Biochemist: The target is the sugar-specific transcriptional regulator TrmB from Paracoccus, or possibly one domain of it: MIVKDITIPDDRIDRFILDLLTALDETQISMTEIRVYLVLSQSSLPLSLSEIARRINRDRKMARTIIDKMRESGFVANERDGISLTQESEDERQRLNGLVADALGASVGTRKRSSGPGPAE

The starting design is a 74-residue minibinder: SKEEIKEQIMELEDRGIVMKQVAEMVLSDFLAEFPEISEESRKKMRERLDEYLDIYEKEIQKQIEYLKKELAKL

Here is the predicted structure of the unmutated complex.
């Protein structure tokens, strides 16, 4: 059922990659916080501070500083068995993923964006 | 100060690691969401990403080397 015959033009590939790297480079979230987010998003269970520190290759003190900052920002919460991502962090991730997919899908011409009035945001 | 320069070097090192990991992950997630994209285009997108990440890493290393020279003056 999956048809693998869409070819993306080179200039669209370059634009996508440059836009991606530019957006990451301009993010206001620290790069180390993004590493923690990735570790937590890939885990089905809350993780201890020690486990997070090990997975991001940082000492426990630095990991604690990062986690405290992320908790203050609302992205993580203490659970009974460790640290996990909040629903707000998951909602924001899904919103951004949708915007990226719609933009890139429009570039490849295989997936229509909403073609009526754009969503008011 | 020496401490500010050392922190800037550490920040640049983190930036290089995160940029590579996140960019590769986002591209993989995008390609998984669009299975109709040809294998040739998938390969080309990954090759382009690697080329741009190499340039980005080289720019980071130039900045780190500059900061290390400034640190040695202090």
């Amino acid at each position: 059922m999956i048809v693998k015959d869409i070819t993306i033009p080179d200039d669209r590939i370059d634009r996508f990659i440059l836009d991606l790297l530019t957006a990451l480079d301009e993010t206001q979230i620290s790069m180390t916080e993004i590493r923690v987010y990735l570790v937590l998003s890939q885990s089905s269970l809350p993780l201890s501070l020690s486990e997070i520190a090990r997975r991001i290759n940082r000492d426990r003190k630095m990991a604690r500083t990062i986690i405290d900052k992320m908790r203050e920002s609302g992205f993580v919460a203490n659970e009974r068995d460790g640290i996990s991502l909040t629903q707000e962090s998951e909602d924001e991730r899904q919103r951004l993923n949708g915007l990226v997919a719609d933009a890139l899908g429009a570039s490849v011409g295989t997936r229509k964006r909403s073609s009526g009035p754009g969503p008011a945001e | 100060s020496k401490e500010e320069i050392k922190e800037q070097i550490m920040e640049l090192e983190d930036r290089g690691i995160v940029m590579k990991q996140v960019a590769e992950m986002v591209l993989s997630d995008f390609l998984a969401e669009f299975p109709e994209i040809s294998e040739e285009s998938r390969k080309k997108m990954r090759e382009r990403l690697d080329e741009y990440l190499d340039i980005y890493e080289k720019e980071i290393q130039k900045q780190i080397e500059y900061l290390k020279k400034e640190l040695a003056k202090l």

Where do they meet?

Structural biologist: The binder's two helices lie along a largely helical surface. The target offers a hydrophobic stretch from Phe16 to Leu24, flanking aspartates, and a patch around Met31 and Arg35. The loop between the binder's helices runs beside target Ile6. Nothing here is measured: structures and binding effects alike are computed.

Biochemist: In the first trial, does Glu39Gln leave binding unaffected?

Structural biologist: Essentially yes, by prediction. Neither side chain makes a lasting target contact from this spot on the binder's second helix. Glu39 stays.

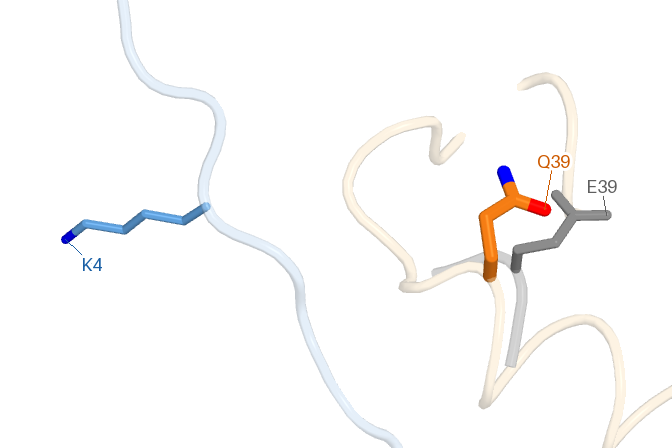
Glu39Gln near target Lys4, with the old side chain gray, the new one orange and target residues blue. These views use one predicted model apiece and draw its polar contacts as dashes; the text counts only contacts that most of the models share.

Biochemist: Does Met10Leu bind better or worse than the start?

Structural biologist: Better, in the prediction. On the binder's first helix, methionine rests against target Met62, whereas leucine meets target Arg58. The shorter, branched side chain may suit the hydrocarbon stem of that arginine. This becomes the working design.

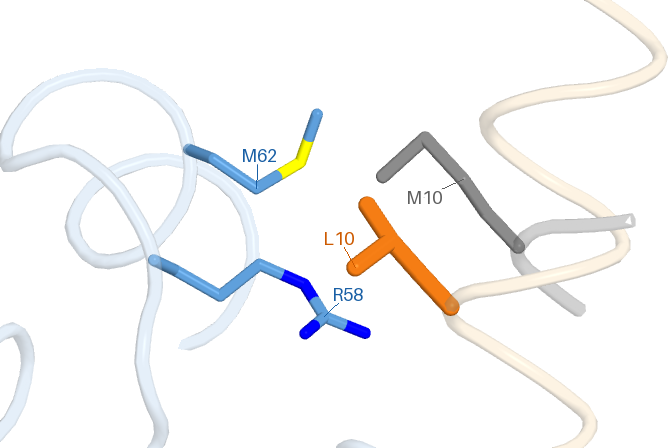
Met10Leu with target Arg58 and Met62.

Biochemist: Does Ile17Thr/Phe30Trp make the binder less effective?

Structural biologist: Yes, predicted binding falls, so both are dropped. Both sit on the first helix. Threonine, like isoleucine, only grazes target Arg35. Tryptophan keeps phenylalanine's contacts with target Phe16 and Leu104 but trades Gly105 for Val108, and binder Leu10 loses target Arg58. Either the added polarity or the larger ring could be responsible.

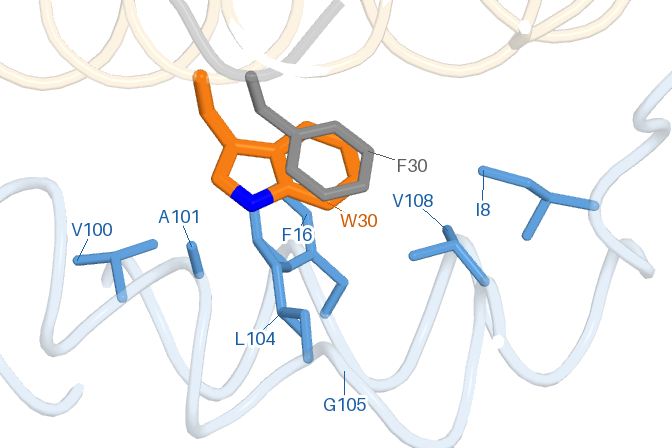
Phe30Trp with target residues including Phe16, Leu104, Gly105 and Val108.

Biochemist: Would Arg15Val/Val18Leu compromise the binder's hold?

Structural biologist: Probably, and severely, so neither is kept. In the working design's first helix, Arg15 forms a salt bridge with target Asp25 and touches Met31, while Val18 nestles against target Met31, Ile34 and Arg35. The variant cannot be placed reliably. Losing the charge or crowding that patch might each explain it.

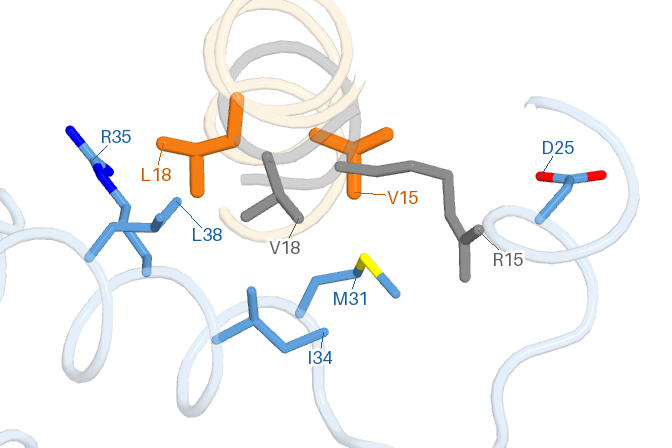
Arg15Val/Val18Leu laid onto the earlier design's pose, with target Asp25, Met31, Ile34, Arg35 and Leu38.

Biochemist: Where does Leu10Ile/Phe34Trp stand against the working design?

Structural biologist: Behind it in predicted binding, so it is set aside. Isoleucine only brushes target Arg58, while tryptophan in the binder's loop retains phenylalanine's contact with target Arg111. Binder Arg48 also loses its salt bridge to target Asp10. The two substitutions' effects cannot be separated.

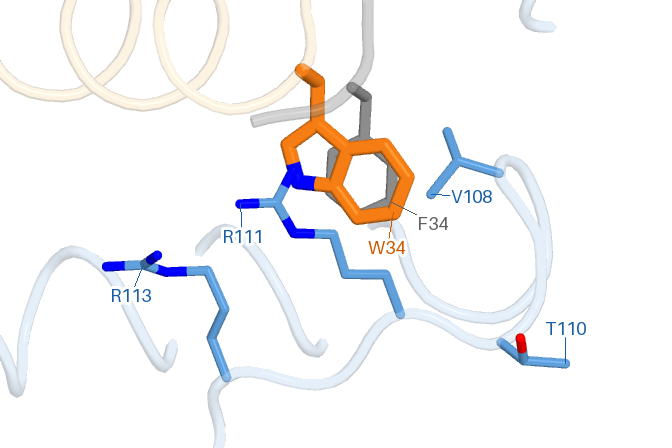
Phe34Trp with target Val108, Thr110, Arg111 and Arg113.

Biochemist: Is it true that Ala23Ser makes no difference?

Structural biologist: No, binding is expected to rise, and serine is carried forward. From the first helix, alanine scarcely reaches target Leu20, Leu21 and Leu24. Serine settles against Leu20, and binder Met25 gains target Leu38. A hydroxyl is no obvious partner for leucines, so I would infer a closer fit.

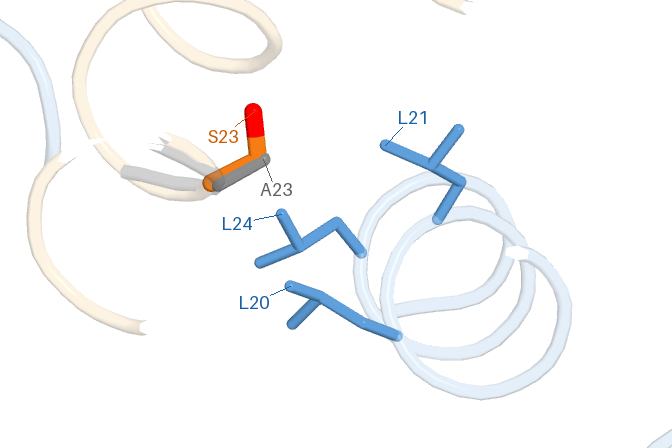
Ala23Ser with target Leu20, Leu21 and Leu24.

Biochemist: Is binding better or worse with Glu36Ala?

Structural biologist: Neither; it is predicted to be about equal. This loop residue forms backbone-to-backbone hydrogen bonds with target Asp5 and Ile6 and leans on Ile6. Alanine preserves all that, suggesting the main chain does the work. Glu36 remains.

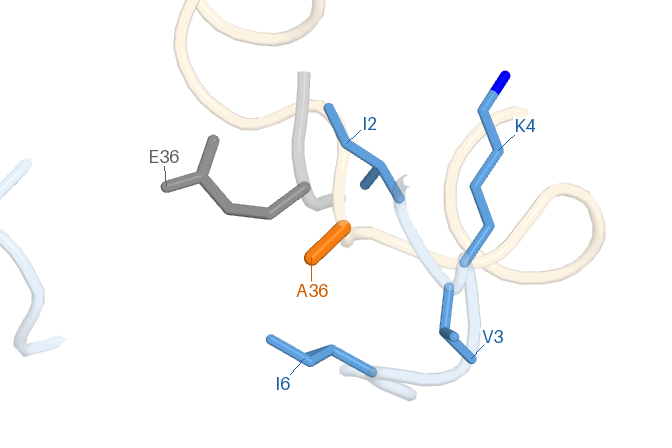
Glu36Ala with target Ile2, Val3, Lys4 and Ile6.

Biochemist: Does Asp14Lys render the binder less effective?

Structural biologist: Yes, far less by prediction, and it is discarded. Binder Asp14, on the first helix, forms salt bridges with target Arg35 and Arg58, hydrogen-bonds to Thr32 and touches Met31. With lysine, no dependable binding arrangement emerges, plausibly because a positive charge now faces the arginines.

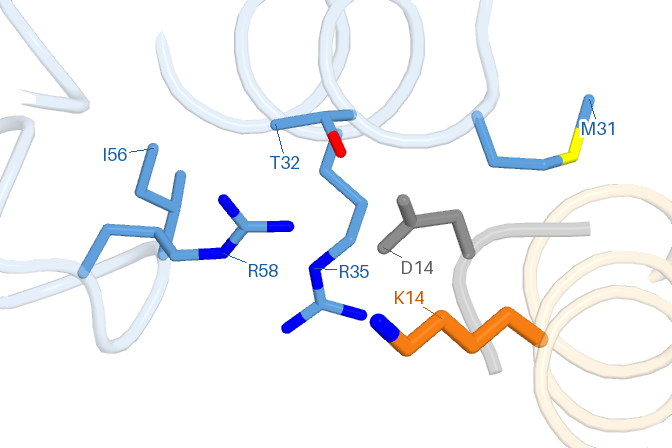
Asp14Lys with target Met31, Thr32, Arg35, Ile56 and Arg58.

Biochemist: Would Asp14Ala loosen the hold?

Structural biologist: Likely so, though the predicted loss is smaller than with lysine. Alanine keeps only the contact with target Met31, giving up the salt bridges and hydrogen bond. Together, these trials suggest that the carboxylate contributes and that reversing its charge costs more than removing it. Asp14 stays.

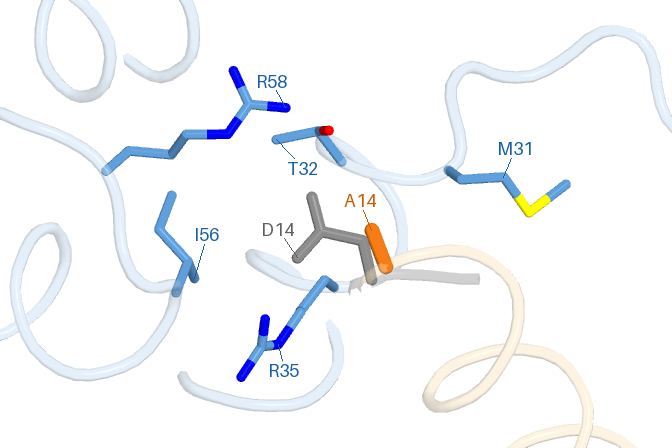
Asp14Ala with target Met31, Thr32, Arg35, Ile56 and Arg58.

Biochemist: How does Ile17Val/Ser23Pro compare with the working design?

Structural biologist: It is predicted to come out ahead, and both substitutions are kept. Valine maintains the contact with target Arg35. Proline meets target Leu21 and Leu24, where serine met Leu20. Elsewhere, binder Tyr52 gains a hydrogen bond to target Asp14, while binder Met19 loses some contacts. Proline's nonpolar ring may suit the leucines, and it could bend the helix, but neither substitution can be credited alone.

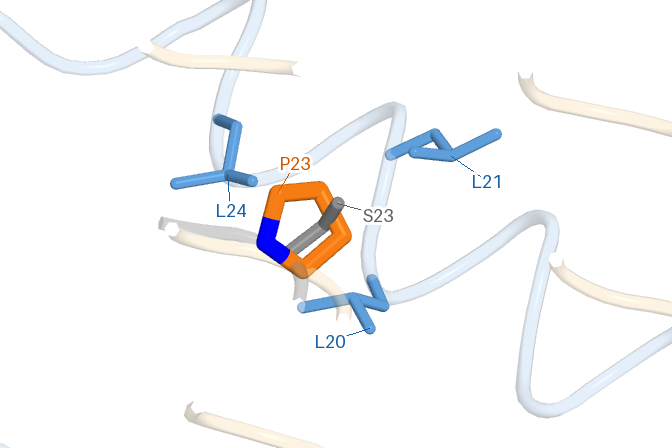
Ser23Pro with target Leu20, Leu21 and Leu24.

Biochemist: Would Val18Ile leave binding unaffected?

Structural biologist: No, predicted binding drops sharply, so valine stays. Isoleucine keeps target Met31, Ile34 and Arg35 and even adds Leu38. The contacts alone don't explain the loss; perhaps the extra carbon crowds a tight space.

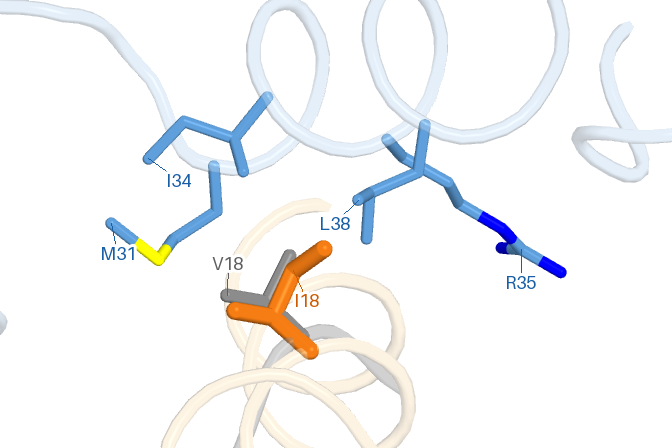
Val18Ile with target Met31, Ile34, Arg35 and Leu38.

Biochemist: Does Glu33Leu leave binding better or worse?

Structural biologist: About equal, as modelled. At the end of the first helix, glutamate forms a salt bridge with target Arg113, while leucine merely skims target Ala101. That bridge to a loop near the target's tail seems dispensable, though Glu33 is retained.

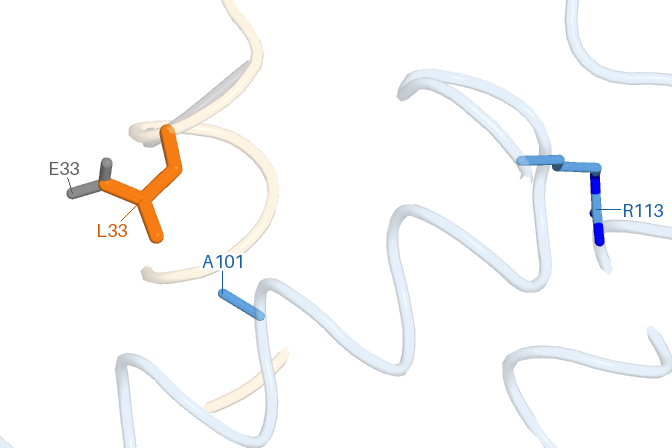
Glu33Leu with target Ala101 and Arg113.

Biochemist: Is the binder less effective with Val18Ala?

Structural biologist: Yes, much less in the prediction, and it is not adopted. Alanine still touches target Met31 and Ile34 but loses Arg35, and binder Gln21 loses its hydrogen bond to target Gln42. With both larger and smaller side chains faring badly, this spot appears closely matched to valine.

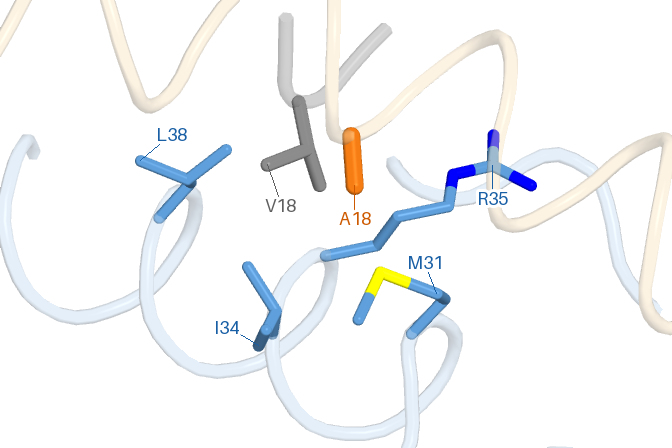
Val18Ala with target Met31, Ile34, Arg35 and Leu38.

Biochemist: Would Val26Ile compromise the hold?

Structural biologist: Unlikely; the predicted hold stays about the same. On the first helix, valine rests against target Leu20, and isoleucine also reaches Leu24. There seems to be room for the extra carbon but no clear reward, so Val26 remains.

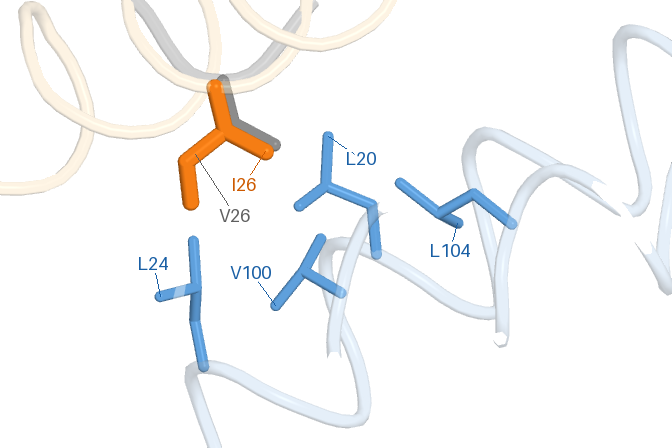
Val26Ile with target Leu20, Leu24, Val100 and Leu104.

Biochemist: Where does Glu11Leu stand?

Structural biologist: Level with the working design in computed binding, and not taken up. This first-helix position is peripheral: glutamate grazes target Met31, and leucine grazes Thr32. There is probably too little surface to bury.

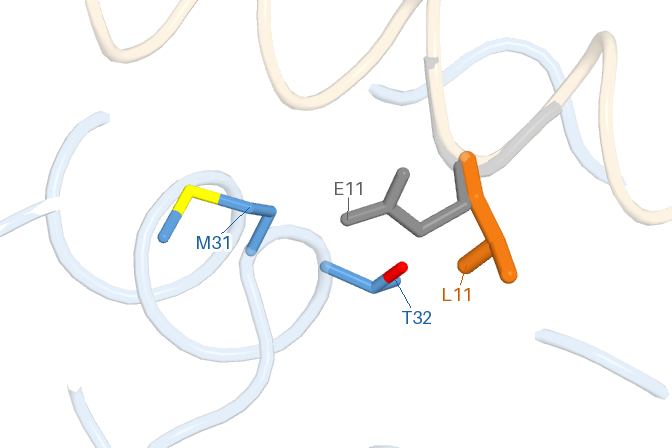
Glu11Leu with target Met31 and Thr32.

Biochemist: Is binding unaffected by Met19Ile?

Structural biologist: Essentially yes, as predicted. Isoleucine loosens this first-helix residue's contact with target Leu24. Binder Val18 loses target Arg35, while binder Pro23 and Tyr56 gain target Leu20 and Leu21, respectively. These shifts may offset each other, and Met19 stays.

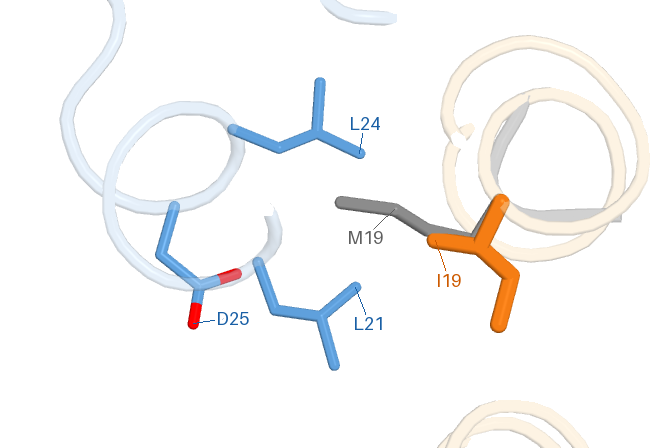
Met19Ile with target Leu21, Leu24 and Asp25.

Biochemist: Does Phe34Leu bind better or worse?

Structural biologist: Neither, according to the prediction. In the binder's loop, phenylalanine touches target Gly105, Thr110 and Arg111, and leucine keeps only Arg111. The aromatic ring seems unnecessary, but nothing is gained by replacing it, so it remains.

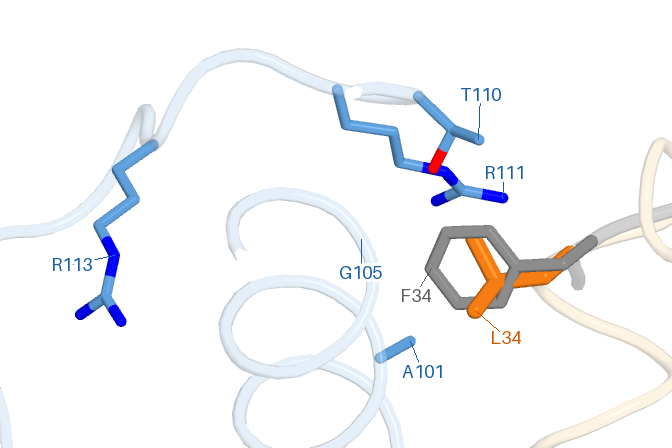
Phe34Leu with target residues including Gly105, Thr110 and Arg111.

Biochemist: Does Gln8Met/Arg42Gln make the binder less effective?

Structural biologist: No, it is expected to be about as effective. Position 8, on the first helix, has no persistent target contact with either residue. On the second helix, Arg42 has none either, and glutamine only brushes target Lys4. Neither substitution is kept.

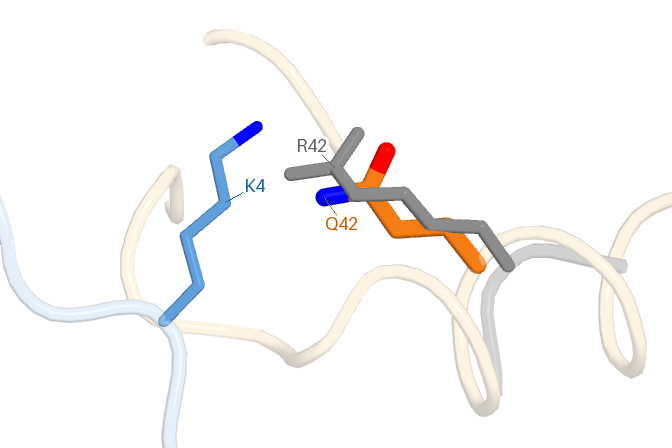
Arg42Gln with target Lys4.

Biochemist: Which design is best overall?

Structural biologist: The one carrying Met10Leu/Ile17Val/Ala23Pro, with its proline reached by way of serine. It is predicted to bind far better than the start, with a confidently modelled interface. Its sequence is: SKEEIKEQILELEDRGVVMKQVPEMVLSDFLAEFPEISEESRKKMRERLDEYLDIYEKEIQKQIEYLKKELAKL

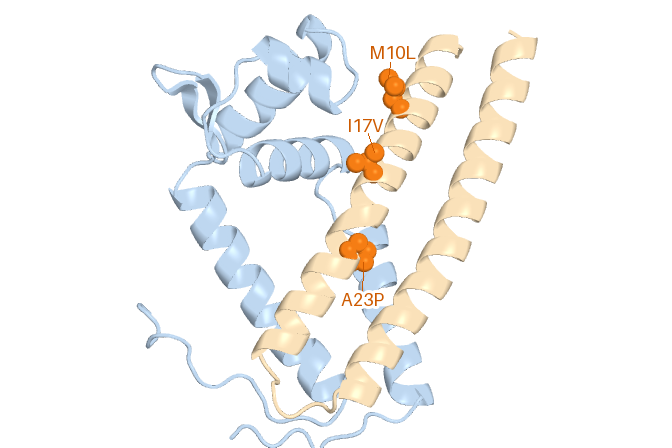
The final complex, with the target pale blue, the binder pale orange and side chains that differ from the start as orange spheres.

Biochemist: So what does this target want from a binder?

Structural biologist: The predictions favor aspartate at binder position 14, facing target Thr32, Arg35 and Arg58, and valine at 18, fitted against target Met31, Ile34 and Arg35. They also favor leucine at 10, beside target Arg58, and valine at 17 together with proline at 23, the latter against the target's leucines.

Binder Val22, Val26, Leu27, Phe30, Met45 and Leu49 supply nonpolar side chains to the target's hydrophobic stretch. Binder Arg15 and Tyr56 engage target Asp25, binder Lys44 pairs with target Asp10, and binder Arg48 and Tyr52 meet target Asp14. The binder's loop bonds through its backbone to target Asp5 and Ile6. Most of these contacts are modelled without being tested individually. Binder positions 11, 19, 26, 33, 34, 36 and 39 each tolerate the single substitution tried, without a clear gain.

Above all, the predictions argue against removing or reversing the charge at binder position 14, and against enlarging or shrinking the valine at 18.